Fitting a minibinder to the helices of a sigma factor

The binder covers a mostly helical surface on an RNA polymerase sigma-70 factor of the Sigma-E family from Nocardioides. Valines, leucines and tyrosines lie here beside acidic and other polar residues, and a 70-residue minibinder lays its beta strands across them. All structures and binding outcomes described here come from computation, not experiment.

Target sequence: MNGETTTRPLHLVASYEEFVAARADALHRSAYLLVGNAADADDLLQTTLVKLYVAWSRASAADSVEAYARRVMVNALISARKPARWRRERPMGSVPEAGRSDPDPLDRIDTWPLVVALPPRQRAVIVLRYYEGLSEKEIADALGCAPGTVKSTASAALRVLRARMEEQE

Starting binder: MSKFELTKEEEKEIEESGELAETLTFTLDNSDGSESYFVLYEFESGDAFSKYRNPNSPSFRRFRKEDLPV

Modelled complex:
């Protein structure tokens, strides 16, 4: 036992299990929004849950375990510059058609494929803010950066999206 | 065969990867009423393996210690 294995206390393992049972579906939806297809979303979720387990003593002590888990997921997404599958994937377009005439450009049915095509940090900011409704502070916590960085990243991303939408007419 | 079982090739990789420190298994309820399955293997080396299965496709992953949090 004690000196032979890296054994985690039973209450920490149980709290991890409880969190996964309660939050895996919501995390899976976040992963899907970030990567644009089911297979890559499964991979991102799996990576997130493993990394979260390894860091669980720190994560469970955080002010918000969910914010910590989002940070783990976003970091995994950004670090995936190494795994080619996340970088080369195009949106599959589970929501295939535009049909909305709403003035908000992010309410258009075509917008999500354009969001998925953004660089990972910009993509994370747009997804977390406009698809998941997080505040700038919550996004800053997830990205591990200052709120001002969130604002500037969002502005840059929206400019790219507006330009891309004008090209599509 | 159990919903959590690995393929024979995957089992061989786990067995050949050294001493296990922890194994966790989960049945996860999806919002559409289906189930997904997640198993995590942590090795004494600090490496890990996991398998995630949803109704459509499985994904088996290896994690090296250097790619995991400290």
């Amino acid at each position: 036992m004690n000196g032979e294995t890296t054994t985690r206390p039973l209450h920490l393992v149980a709290s991890y299990e409880e969190f996964v049972a309660a939050r895996a579906d919501a995390l899976h939806r976040s992963a899907y929004l970030l990567v644009g297809n089911a297979a890559d979303a499964d991979d991102l979720l799996q990576t997130t849950l493993v990394k979260l387990y390894v860091a669980w003593s720190r994560a469970s002590a955080a002010d918000s375990v969910e914010a910590y888990a989002r940070r783990v997921m976003v970091n995994a997404l950004i670090s995936a510059r190494k795994p080619a599958r996340w970088r080369r994937e195009r949106p599959m377009g589970s929501v295939p058609e535009a049909g909305r005439s709403d003035p908000d450009p992010l309410d258009r049915i075509d917008t999500w494929p354009l969001v998925v095509a953004l660089p990972p940090r910009q993509r994370a900011v747009i997804v977390l803010r406009y698809y998941e409704g997080l505040s700038e502070k919550e996004i800053a916590d997830a990205l591990g950066c200052a709120p001002g960085t969130v604002k500037s990243t969002a502005s840059a991303a929206l400019r790219v999206l507006r330009a891309r939408m004008e090209e599509q007419e | 065969m159990s919903k959590f079982e690995l393929t024979k090739e995957e089992e061989k990789e786990i067995e050949e990867s050294g001493e296990l420190a922890e194994t966790l298994t989960f049945t996860l309820d999806n919002s559409d009423g289906s189930e997904s399955y997640f198993v995590l293997y942590e090795f004494e080396s600090g490496d890990a393996f996991s398998k995630y299965r949803n109704p459509n496709s499985p994904s088996f992953r290896r994690f090296r210690k250097e790619d995991l949090p400290v």

Each variant is built on the working design, the best so far, and compared with it. Replacements are always in the binder.

We begin with serine 50 to glutamine and lysine 51 to arginine, which underperform in silico. Gln50 keeps the hydrogen bond to target Gln46 and reaches target Val50, but binder positions 51 and 52 lose their backbone hydrogen bonds to Gln46. The starting binder remains the working design.

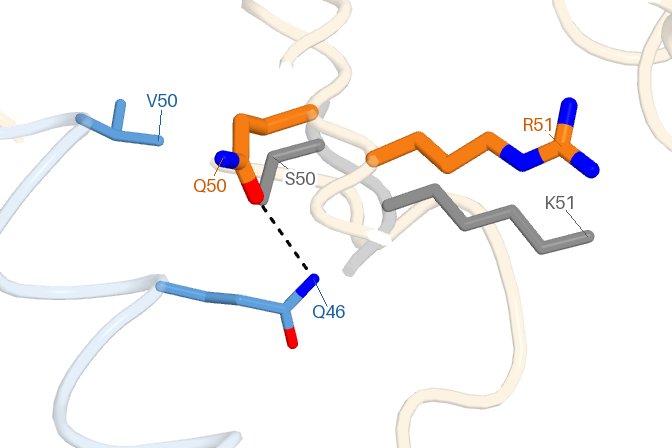
Serine 50 to glutamine and lysine 51 to arginine beside target Gln46 and Val50, with old side chains gray, new ones orange and target residues blue. The close-ups each come from a single predicted structure, whose polar contacts are dashed; the description keeps to bonds found in a majority of the models.

With phenylalanine 26 to isoleucine and tyrosine 52 to phenylalanine, computed binding goes up. Ile26 keeps the ring's contacts with target Tyr16, Glu17 and Val20 and adds Ala21. Phe52, lacking the hydroxyl, still lies against target Asp42, Leu45 and Gln46 and now meets His28. Better nonpolar fit may outweigh the loss of backbone hydrogen bonds to Gln46, though neither replacement is tested alone. This becomes the working design.

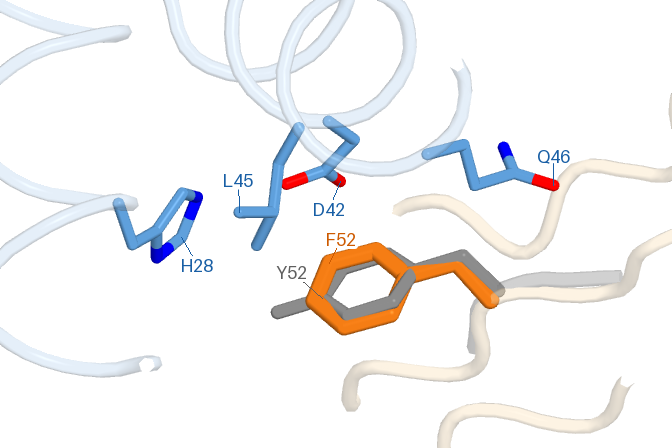
Tyrosine 52 to phenylalanine among target His28, Asp42, Leu45 and Gln46.

Arginine 61 to tryptophan with lysine 65 to isoleucine ranks lower. Tryptophan covers target Gln46, Thr47 and Val50 but gives up arginine's hydrogen bond to Thr47 and contact with Asp43. Ile65 finds target Val54, yet the binder shifts and its Leu28, Leu40 and Phe63 lose contacts. The added bulk seems to displace existing packing.

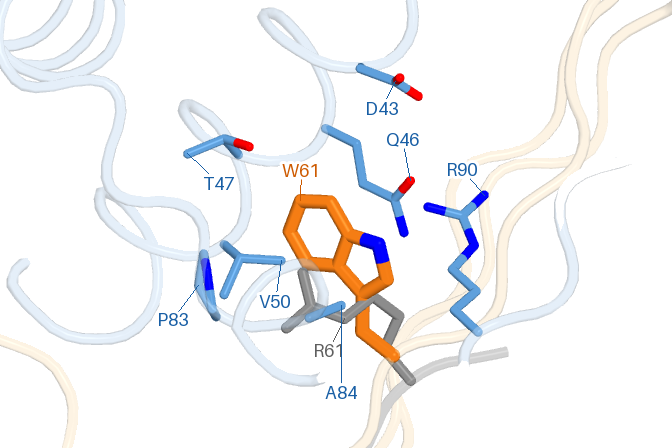
Arginine 61 to tryptophan near target Asp43, Gln46, Thr47 and Val50.

Alanine 21 to lysine and isoleucine 26 to leucine come out behind in the prediction. Lys21 finds no steady partner, while Leu26 holds target Glu17 and Val20 but lets go of Tyr16 and Ala21. Leucine branches farther from the backbone than isoleucine, which may suit this spot less well.

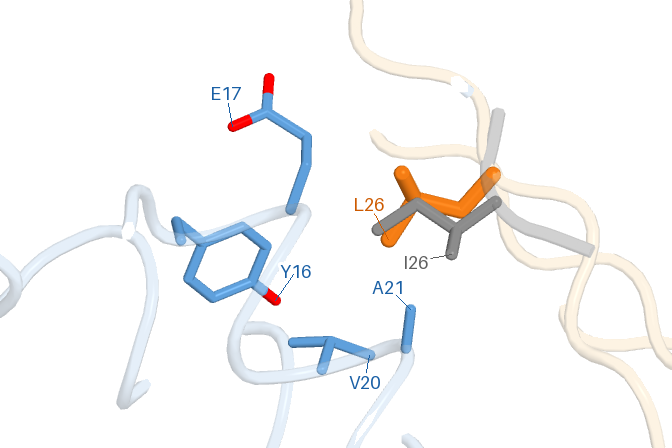
Isoleucine 26 to leucine beside target Tyr16, Glu17, Val20 and Ala21.

Phenylalanine 52 to arginine plus arginine 61 to histidine is predicted to destabilize the complex severely. Arg52 forms a salt bridge with target Asp43 and hydrogen bonds to Asp42 and Gln46, but leaves His28 and Leu45. His61 loses the bond to target Thr47, and binder Ile26 sheds most of its packing. The new polar contacts apparently cannot cover these losses.

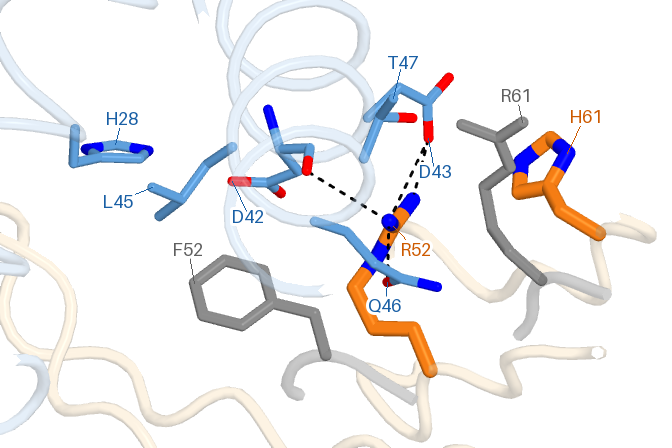
Phenylalanine 52 to arginine and arginine 61 to histidine around target His28, Asp42, Asp43, Leu45, Gln46 and Thr47.

Computed binding goes down with leucine 68 to valine and proline 69 to tryptophan. Val68 adds target Val50 and Lys51 to its contact with Val54, but the large Trp69 only grazes the target. Binder Asn54 also loses its hydrogen bond to target Asp42, and binder Val70 leaves target Val72, so the cost may lie elsewhere in the interface.

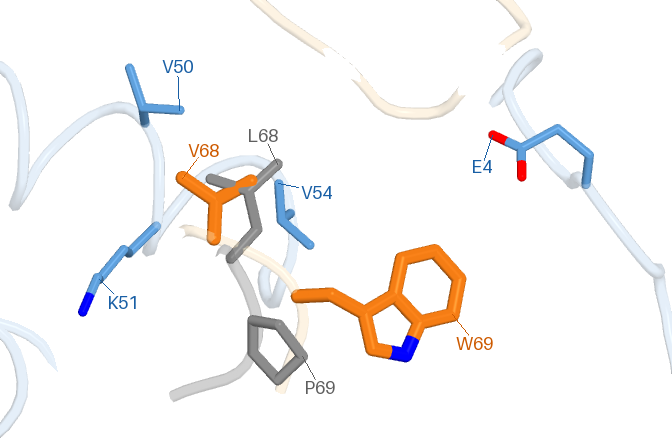
Leucine 68 to valine and proline 69 to tryptophan with target Glu4, Val50, Lys51 and Val54.

Leucine 28 to isoleucine with phenylalanine 38 to leucine ranks about level. Ile28 keeps target Val20 and Ala24 and adds Asp25, which binder Asn30 and Ser31 also engage. The smaller Leu38 retains target Leu49 but loses Val50. A gain and a loss may be cancelling, and neither replacement is carried forward.

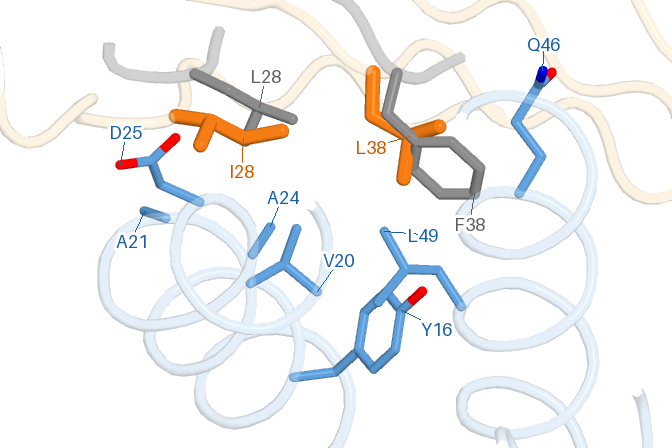
Leucine 28 to isoleucine and phenylalanine 38 to leucine near target Val20, Ala24, Asp25 and Leu49.

Phenylalanine 63 to methionine and leucine 68 to lysine fall far behind in the prediction. Phe63 had rested on target Thr47 and Val50, and Leu68 on Val54. The variant cannot be placed reliably, so its contacts are unknown, but trading a ring and a hydrophobic side chain for a flexible chain and a charge plausibly undermines this patch.

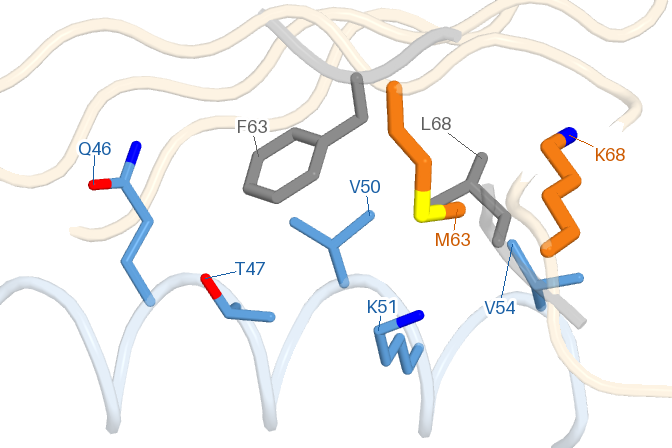
Phenylalanine 63 to methionine and leucine 68 to lysine with target Thr47, Val50 and Val54.

Leucine 40 to histidine together with glutamate 44 to aspartate underperforms in silico. His40 touches the same target Val50 and Tyr53 as leucine, but brings a polar ring to a largely nonpolar site. The shorter Asp44 loses glutamate's hydrogen bond to target Thr6. Either could be responsible.

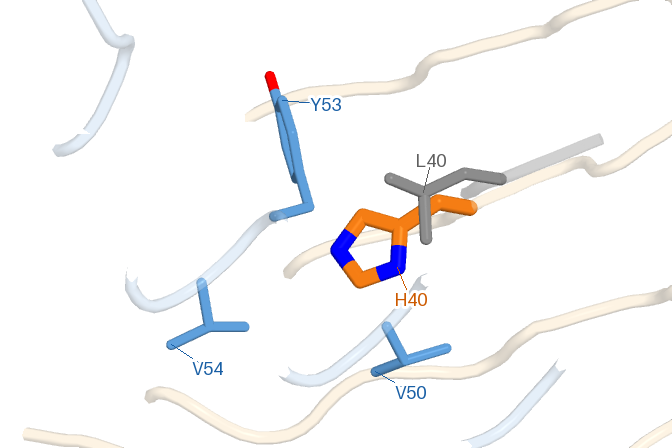
Leucine 40 to histidine against target Val50, Tyr53 and Val54.

Alanine 21 to threonine and glutamate 22 to valine leave computed binding essentially unchanged. Two glancing contacts become closer, with Thr21 hydrogen bonding to target Thr6 and Val22 resting on target Tyr53. However, binder Leu28 leaves target Val20 and binder Asp67 loses its backbone bond to target Lys51, perhaps offsetting the gains. The working design stays as it is.

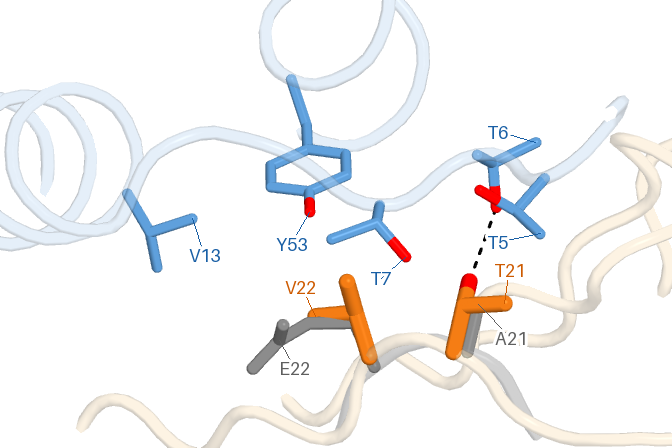
Alanine 21 to threonine and glutamate 22 to valine near target Thr6, Val13 and Tyr53.

Serine 31 to lysine with serine 50 to glutamine ranks much lower. Ser31 had brushed target Asp25 and Ser50 had hydrogen bonded to target Gln46, but the variant has no trustworthy binding position to compare. Both variants carrying Gln50 fall behind, hinting that a small residue fits better, although each includes another replacement.

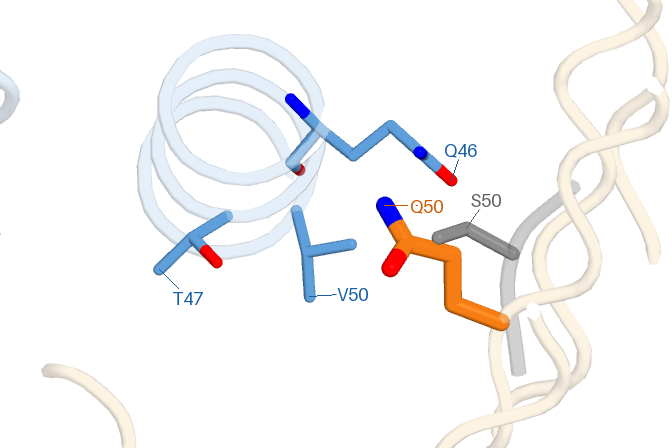
Serine 50 to glutamine near target Gln46, Thr47 and Val50.

For lysine 65 to arginine and leucine 68 to glutamate, computed binding drops sharply. Arg65 only skims target Thr6, where lysine had no steady contact. Glu68 abandons target Val54, and nearby binder Asp67 and Val70 lose their hold too. Both charged residues tried at 68 accompany large losses, suggesting that this loop needs a hydrophobic anchor.

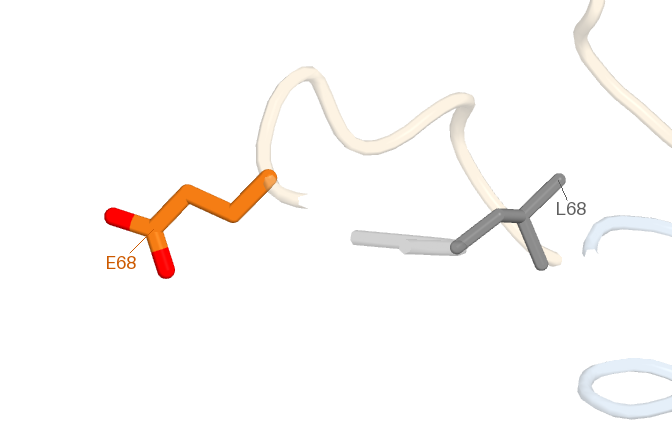
Leucine 68 to glutamate, with the old binder laid onto the new pose and no target residue close enough to draw.

Phenylalanine 38 to leucine and phenylalanine 63 to tryptophan come out behind in the prediction. Leu38 again loses target Val50, while the larger Trp63 reaches only the Thr47 and Val50 that phenylalanine already covered. Binder Ile26 and Leu28 also lose packing. This time nothing seems to make up for the smaller side chain at 38.

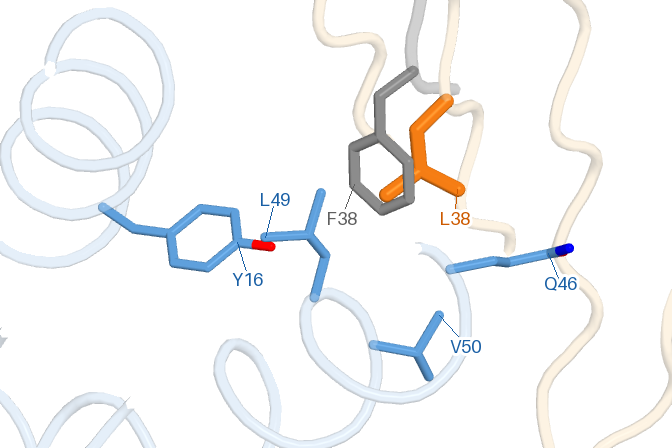
Phenylalanine 38 to leucine beside target Tyr16, Gln46, Leu49 and Val50.

Phenylalanine 38 to asparagine plus glutamate 42 to leucine underperforms badly in silico. Small, polar Asn38 hardly reaches target Leu49 and Val50. Leu42 meets target Tyr53 but cannot keep the salt bridge to target Arg8. Each replacement removes chemistry that matched its surroundings, which probably explains the size of the drop.

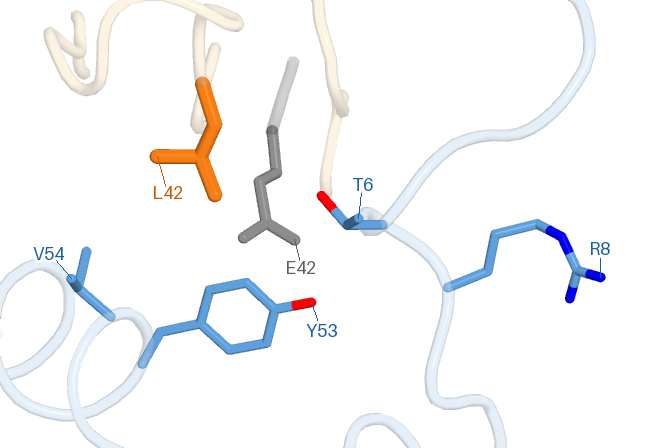
Glutamate 42 to leucine near target Thr6, Arg8, Tyr53 and Val54.

Alanine 21 to valine with leucine 28 to isoleucine is predicted to stabilize the complex. Val21 settles against target Thr7, where alanine only grazed Thr6. Ile28 again adds target Asp25 and draws in binder Asn30 and Ser31, this time with binder Phe38 intact and also touching target Gln46. Both new side chains are beta-branched, a shape that generally suits strands. The pair enters the working design.

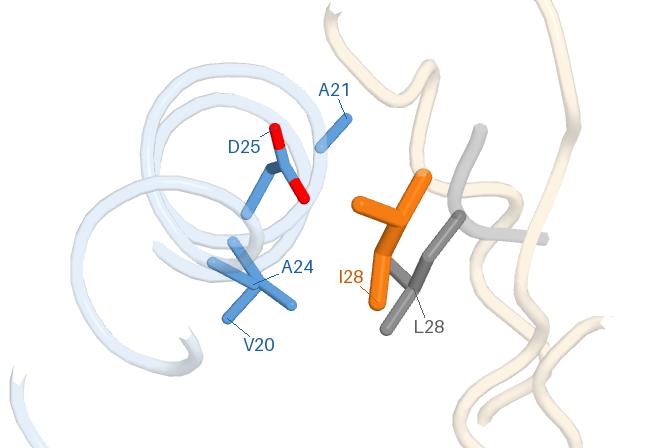
Leucine 28 to isoleucine beside target Val20, Ala21, Ala24 and Asp25.

Glutamate 42 to isoleucine and arginine 61 to lysine rank lower. Ile42 still touches target Tyr53 but loses the hydrogen bond to it and the salt bridge to Arg8. Lys61 keeps the salt bridge with target Asp43, yet drops the hydrogen bonds to that residue's backbone and to Thr47. Charge alone does not appear to substitute for arginine's branched, hydrogen-bonding tip.

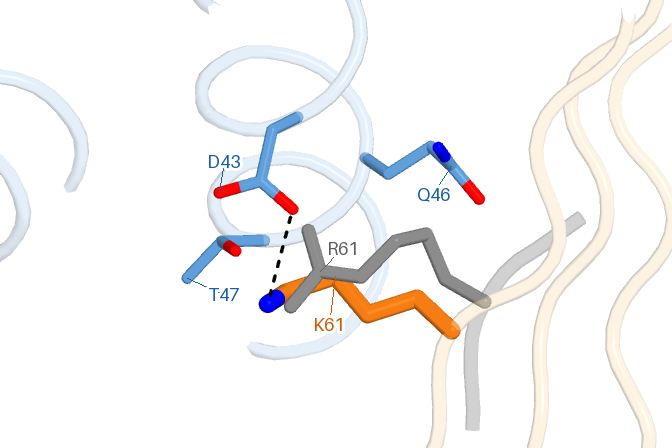
Arginine 61 to lysine with target Asp43, Gln46 and Thr47.

With isoleucine 26 to leucine and proline 69 to valine, computed binding goes down steeply. Leu26 once more loses target Tyr16 and Ala21, and its binder neighbors Leu24, Ile28 and Asn30 shed contacts. Val69 loses the backbone hydrogen bond to target Lys51, possibly because proline had held the loop in shape.

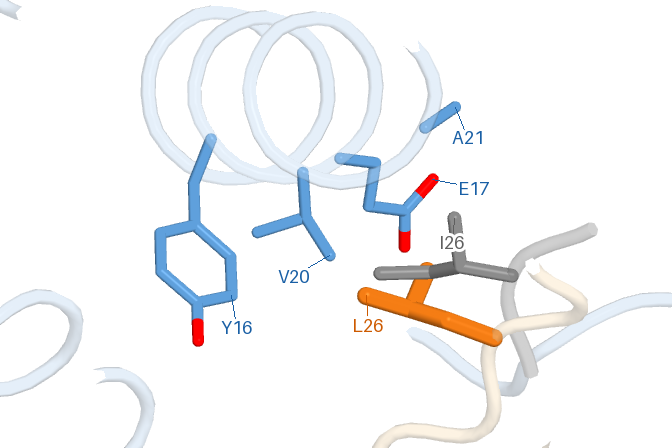
Isoleucine 26 to leucine among target Tyr16, Glu17, Val20 and Ala21.

The best design overall carries alanine 21 to valine, phenylalanine 26 to isoleucine, leucine 28 to isoleucine and tyrosine 52 to phenylalanine. It far outperforms the starting binder in silico, and its interface is predicted with confidence.

Final binder: MSKFELTKEEEKEIEESGELVETLTITIDNSDGSESYFVLYEFESGDAFSKFRNPNSPSFRRFRKEDLPV

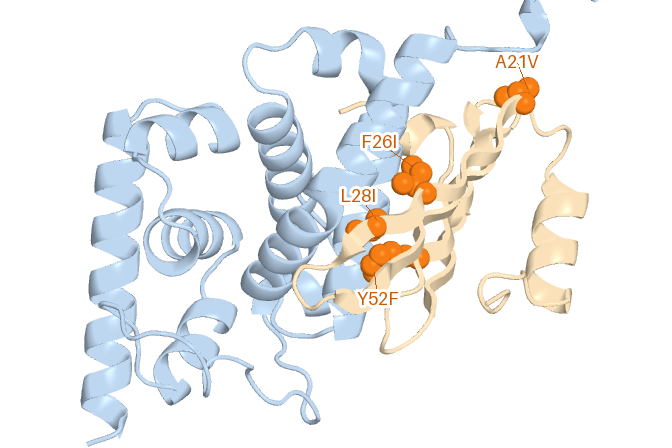
The whole final complex, with the target pale blue, the binder pale orange and side chains that differ from the start as orange spheres.

Because replacements came in pairs, preferences at single positions are inferences. The predictions favor compact hydrophobic side chains along the binder's first strand: Val21 on target Thr7, Leu24 on Val13 and Tyr53, and Ile26 and Ile28 along the helix from Tyr16 to Asp25. They favor phenylalanine at binder positions 38, 52 and 63, covering the target from Leu45 to Val50, and leucine at 40 and 68 against target Val50, Tyr53 and Val54, with proline kept at 69.

Around this packing, the favored polar partners are binder Glu42 for target Arg8, binder Arg61 for target Asp43 and Thr47, and a small binder Ser50 for target Gln46. The predictions argue against charges at binder positions 52 and 68, smaller or more polar residues at 38 and 40, leucine at 26, hydrophobic residues at 42, and tryptophan at 61, 63 or 69.